Designing a minibinder for ribosome-binding factor A

The target is ribosome-binding factor A: MPEQRARKYHQDRVAETLREEIGAMLEGELSDPRISFAHVSQVILNPGGKSAQVWVAVDGGNEAEEQTVQGLMAARGYIRHELLERTGKRRVPELTFHVDRSDRMKARIDELLGRSQKKRRNA

The starting binder is: ARERRAEREAEELLDMMLRALEEGNFEEIDRLYSKFLRAAASAGPDTRGIFYYYYYQFKYILKKLLR

Predicted complex (target, then binder):
Amino acid sequence: MPEQRARKYHQDRVAETLREEIGAMLEGELSDPRISFAHVSQVILNPGGKSAQVWVAVDGGNEAEEQTVQGLMAARGYIRHELLERTGKRRVPELTFHVDRSDRMKARIDELLGRSQKKRRNA
Amino acid sequence: ARERRAEREAEELLDMMLRALEEGNFEEIDRLYSKFLRAAASAGPDTRGIFYYYYYQFKYILKKLLR
């Protein structure tokens, strides 16, 4: 399916470009005090490519995470403007920001599975 | 708003699955995974990316249980 493969490659390339450019902005180009130290861990384009979900991994606890997402949502206009400038594209997907808790979640899962495996052996 | 609701729904299902794992209730884990898959299948195009993110978290749990 050459057409399907080409479309997937294009969407993957777009997502990676967004991750890189938003990541660069996050490192020192956003001055909102709500934004804690964070990095973009993943960008997923919704089908059709008109909107994108951006996950950020934030240093700090739950409050820092929520404040960072609030700051990023408030900065969406600036971020989209910069993305248009940097990529030269005529359109940039609508952005929504989320806290990436996957590292904490995997650590919790591994802990629980270790306890579960031990429980099954003792049973 | 739709995105936030989808995110909350997926997080709630994942939290329930983690509690079921802690309790050793594997039947409940299977039920919750099925419930997640149904929600993901009914998701509109503007929220499907959210379910893709959480899908990998559910798969991580199930993959580890099969080993």

All structures and binding effects here are computed estimates that only experiment could confirm.

1. Problem: Binder loop residue P45 grazes target N46 and P47. Y53, on helix 3, packs against target W55 and D100 and hydrogen-bonds to D100 and the R101 backbone. Does P45D/Y53F tend to improve or spoil predicted binding? Solution: It tends to improve it, and this variant becomes the parent. D45 makes a backbone hydrogen bond to target N46, while F53 gives up the hydrogen bonds but adds packing against target I44. Either mutation could be responsible.

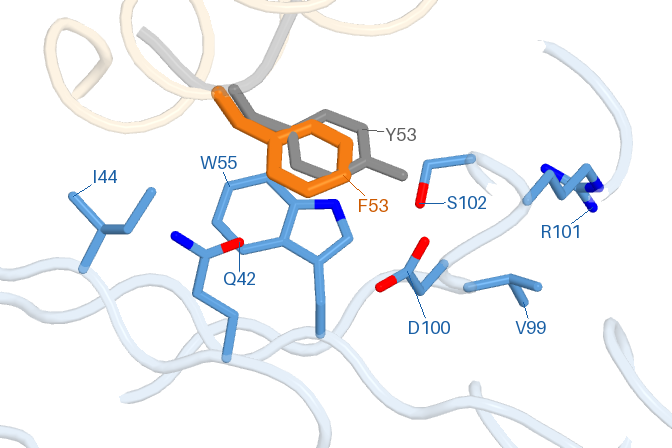
Y53F near target I44, W55 and D100, with the old side chain gray, the new one orange and target residues blue. The close-ups each come from a single predicted structure, whose polar contacts are dashed; only those that persist from model to model count as bonds in the text.

2. Problem: Binder K64, on helix 3, forms a salt bridge with target D110 and rests against L113. Does K64Q undermine the parent's predicted binding? Solution: No, it builds on it and is carried forward. Q64 packs against target I109, and binder Q57 and Y60 reach target M105. Closer packing may outweigh the salt bridge, since exposed charge pairs often contribute little.

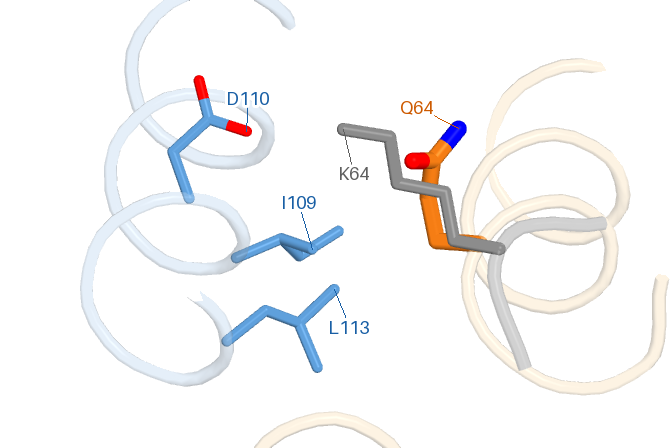
K64Q with target I109, D110 and L113.

3. Problem: Binder D30, on helix 2, has no lasting contact with the target. What effect does D30E have on modelled binding? Solution: Neutral, so the parent stays. E30 keeps the charge and likewise stays clear of the target.

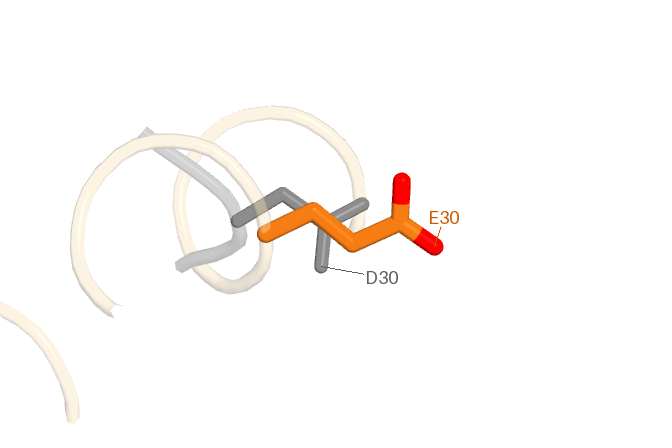
D30E, with no target residue near enough to draw.

4. Problem: Binder loop residue D46 makes a backbone hydrogen bond to target N46. Is predicted binding preserved in the D46L variant? Solution: No, it is reduced, and the mutation is dropped. The backbone bond survives, so this contact does not explain the loss. A greasy side chain may be poorly suited to this polar spot.

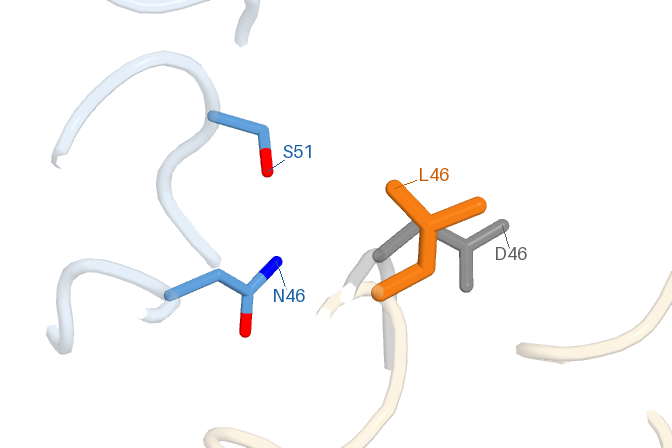
D46L beside target N46 and S51.

5. Problem: Binder F26 (helix 2) and Y56 (helix 3) make no steady target contact, while F53 packs against target I44, W55 and D100. Does F26Y/F53Y/Y56Q show enhanced predicted affinity over the parent? Solution: Yes, and it becomes the parent. Y53 hydrogen-bonds to target D100 and the backbone of R101 and S102, Q56 bonds to target Q42, and Y26 stays out of contact. The added polar bonds plausibly help, but both rings at position 53 have now appeared in improved variants, so neither is shown to be superior.

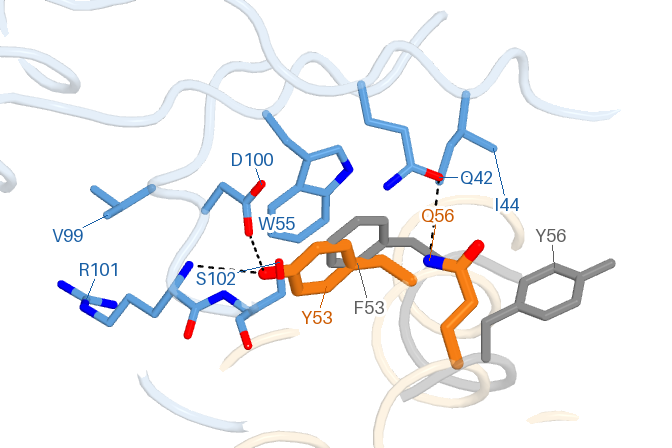
F53Y and Y56Q with target Q42, W55, D100, R101 and S102.

6. Problem: Binder D45 now rests on target P47, and I50, on helix 3, packs against target strand residues Q53 and H98. Does D45T/I50M weaken or strengthen the predicted association? Solution: It weakens it greatly and is discarded. The complex can no longer be modelled with confidence. A long, flexible methionine may fit the strands poorly, or threonine may disturb the loop.

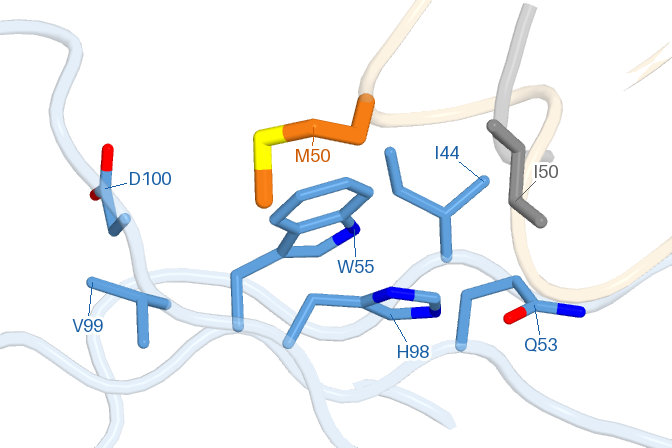
I50M laid onto the parent's pose, near target Q53, W55 and H98.

7. Problem: Binder D46 makes backbone hydrogen bonds to target N46 and Q53, while Q64 touches target L113 and has a backbone bond with R115. Does D46E/Q64R tend to improve or spoil predicted binding? Solution: It seems to do neither, and the parent stands. E46 keeps both bonds, and R64 restores a salt bridge to target D110. Again, that charge pair appears dispensable.

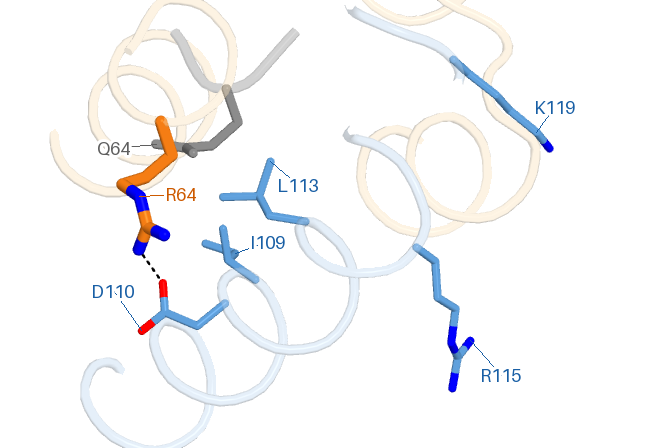
Q64R with target D110, L113 and R115.

8. Problem: Binder Q57, on helix 3, packs against target S102. Does Q57I undermine what the parent is predicted to do well? Solution: No, it builds on it, giving a new parent. I57 touches both S102 and M105 on the target helix, and binder Y53 also settles against S102, although binder L18 leaves M105. A hydrocarbon side chain probably suits the nonpolar methionine better than an amide does.

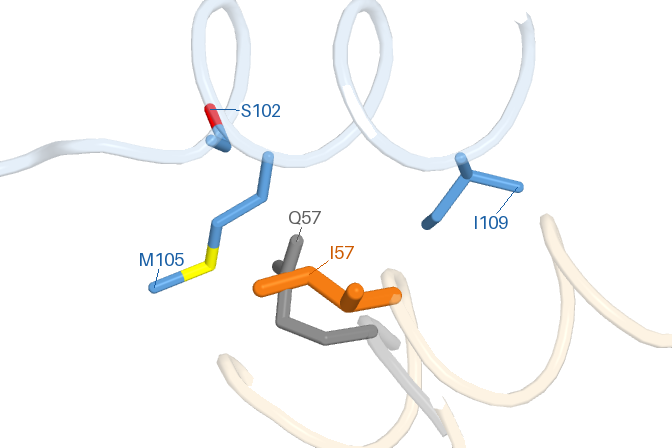
Q57I with target S102, M105 and I109.

9. Problem: Binder Y52, on helix 3, lies against target I44. How does Y52Q affect computed binding? Solution: Binding is about the same, and the parent is retained. Q52 still packs against I44, though binder Q56 loses its bond to target Q42. Neither the ring nor that bond seems essential.

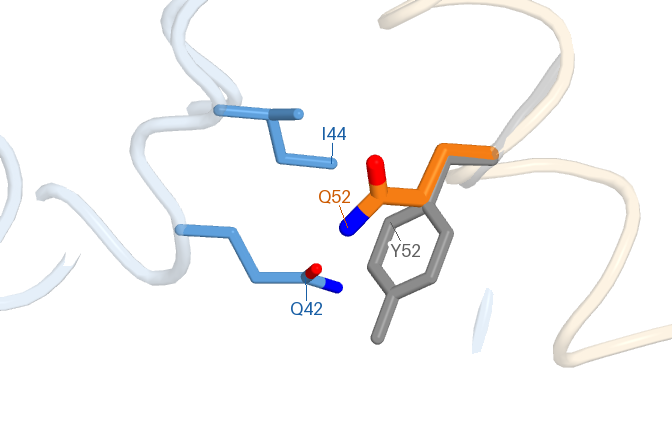
Y52Q beside target Q42 and I44.

10. Problem: Binder E3, on helix 1, hydrogen-bonds to target Q53 and T96. Binder Y53 packs against target W55, D100 and S102 amid several hydrogen bonds. Is predicted binding preserved with E3K/Y53R? Solution: No, it falls sharply, and the variant is set aside. No reliable binding arrangement emerges. Lysine cannot accept hydrogen bonds as glutamate does, and arginine replaces an aromatic ring with a charge near target R101. Either change could be to blame.

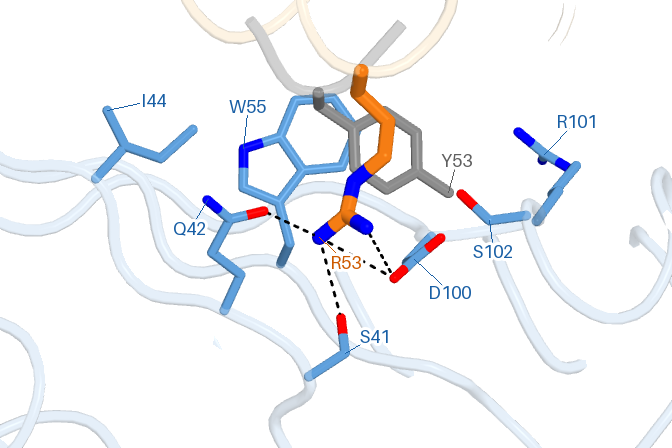
Y53R near target W55, D100 and R101.

11. Problem: Binder E23, on helix 1, has no steady target contact, and D46 makes backbone bonds to target N46 and Q53. Does E23Q/D46R enhance predicted affinity? Solution: No, it is comparable, so the parent remains. Q23 stays out of contact, while R46 keeps both bonds and adds a salt bridge to target E94. With either charge tolerated and leucine disfavored, position 46 seems to need polarity more than a particular charge.

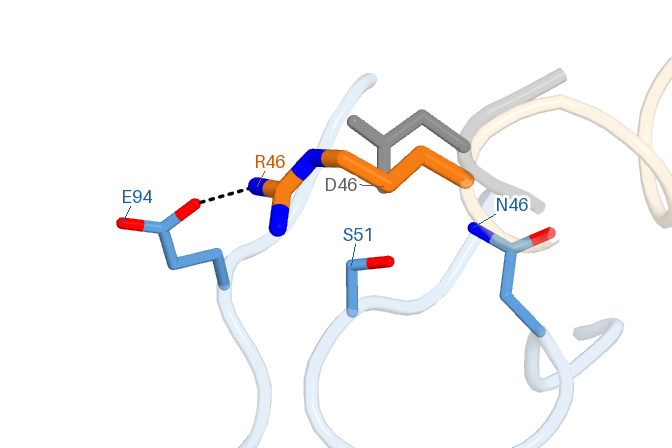
D46R with target N46, S51 and E94.

12. Problem: Binder K35, on helix 2, does not engage the target. Does K35R weaken or strengthen the modelled association? Solution: It does neither and is not kept. R35 carries the same charge and finds no target partner either.

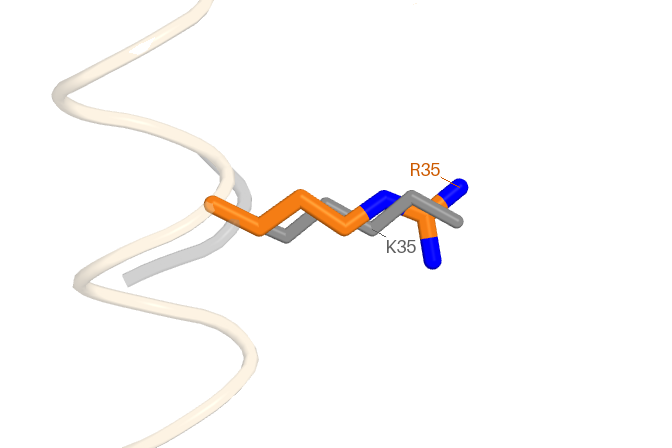
K35R, with no target residue within drawing range.

13. Problem: Binder L18, on helix 1, packs against target I109 and L112. D45 touches target P47, and I50 touches target Q53 and H98. Does L18T/D45N/I50V tend to improve or spoil predicted binding? Solution: Apparently neither, and the parent is unchanged. T18 only brushes L112, N45 keeps P47, and V50 keeps just Q53. The contacts do not explain why so much lost packing costs so little.

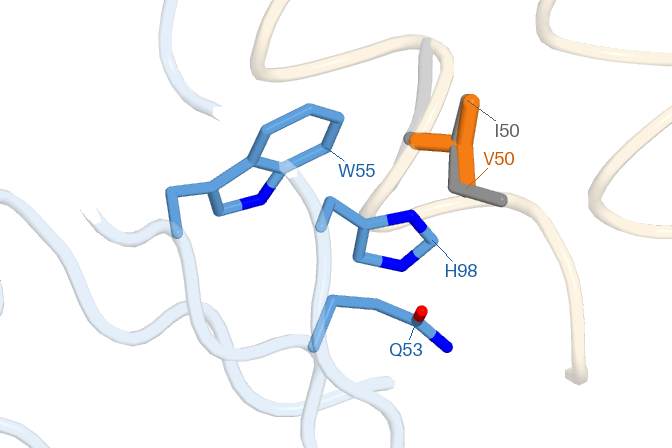
I50V with target Q53, W55 and H98.

14. Problem: Binder E3 hydrogen-bonds to target Q53 and T96, while I29 and F36, on helix 2, have no steady target contact. Does E3P/I29V/F36N undermine the parent's predicted binding? Solution: Yes, and it is dropped. None of the new residues holds a target contact. Losing the glutamate's bonds may matter, but proline could also disturb helix 1, and the other mutations could loosen the binder's fold.

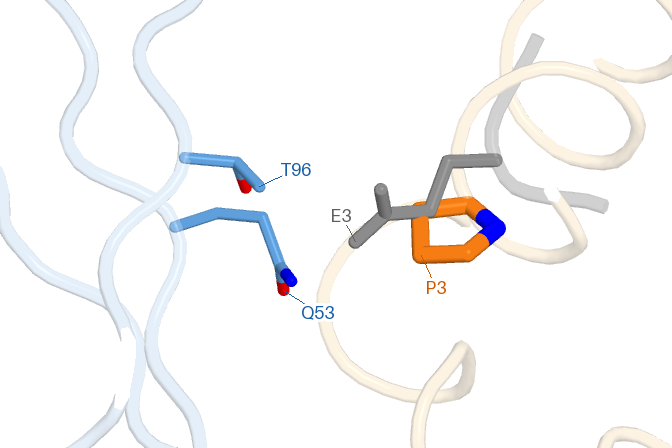
E3P near target Q53 and T96.

15. Problem: Binder D46 bonds through the backbone to target N46 and Q53, and I57 packs against target S102 and M105. What is the predicted effect of D46E/I57L? Solution: Neutral, leaving the parent in place. Both new residues keep these contacts, and L57 also reaches target K106. Position 57 seems to value aliphatic character more than exact shape.

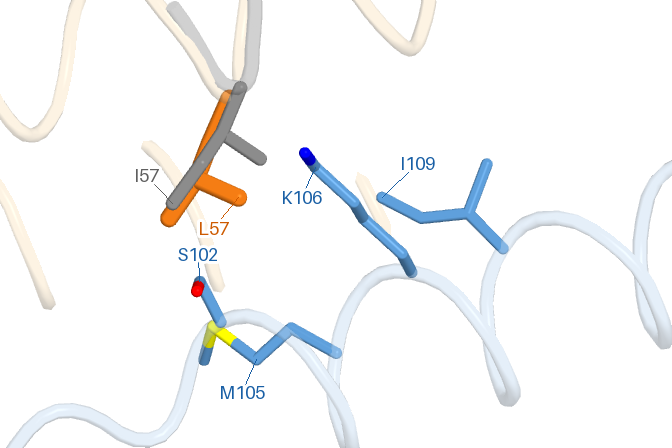
I57L with target S102, M105 and K106.

16. Problem: Binder Y54, on helix 3, only skims target W55. Is modelled binding preserved in the Y54W variant? Solution: Yes, essentially, and the parent is kept. The larger ring reaches target M105, but binder L18 loses target I109, so gain and loss may cancel.

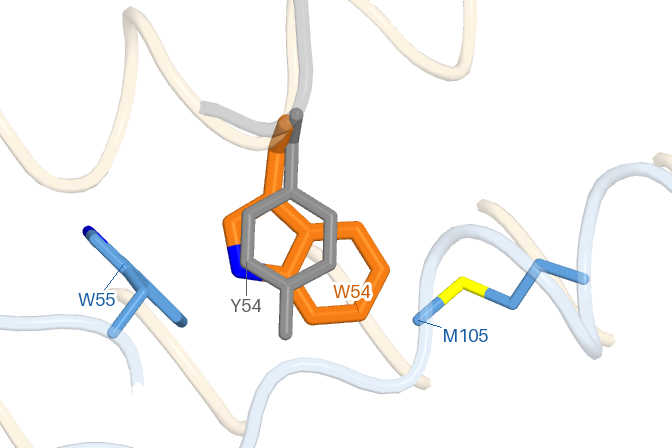
Y54W with target W55 and M105.

17. Problem: Binder L32, on helix 2, makes no steady target contact, and I61, on helix 3, packs against target I109. Does L32V/I61A show enhanced predicted affinity? Solution: Yes, and it is carried forward. V32 stays out of contact, A61 still touches I109, and binder L21 now packs there too. Smaller side chains may let the helices settle around I109, though neither mutation is tested alone.

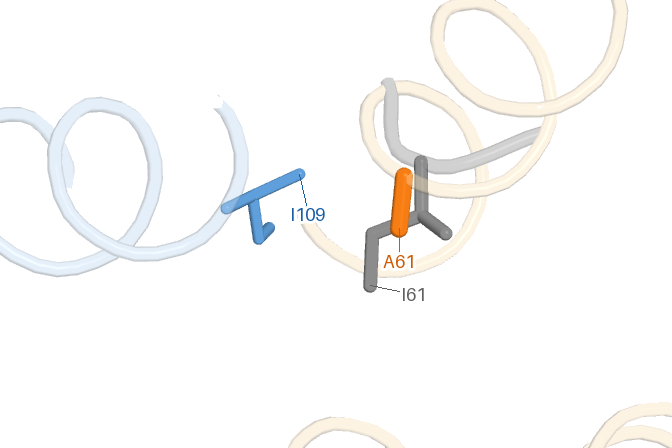
I61A beside target I109.

The best design overall is this last variant, P45D/K64Q/F26Y/Y56Q/Q57I/L32V/I61A relative to the start. Its interface is confidently modelled, and it is predicted to bind far better than the starting binder.

Its sequence is: ARERRAEREAEELLDMMLRALEEGNYEEIDRVYSKFLRAAASAGDDTRGIFYYYYQIFKYALKQLLR

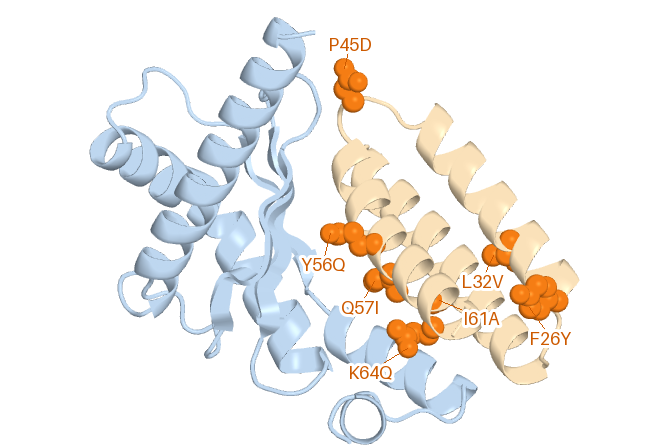
The final complex, with the target pale blue, the binder pale orange and side chains that differ from the start as orange spheres.

The predictions favor a binder that covers both the target's strands and the adjoining helix. On the strands, they favor an aromatic ring at binder position 53 against target W55 and D100, a branched aliphatic residue at 50 against target Q53, and retaining binder E3 for hydrogen bonds to target Q53 and T96. Binder position 46 does best with a polar side chain while its backbone bond to target N46 is maintained.

Along the target helix, they favor isoleucine or leucine at binder 57 against M105, and neutral glutamine over lysine at 64. Binder L14, L18, L21, Y60 and A61 complete the packing over target M105, I109 and L112, where extra bulk is not clearly rewarded. Added salt bridges and conservative swaps away from the interface bring no evident predicted gain. The changes to avoid are D46L and the combinations D45T/I50M, E3K/Y53R and E3P/I29V/F36N, whose individual culprits remain unresolved.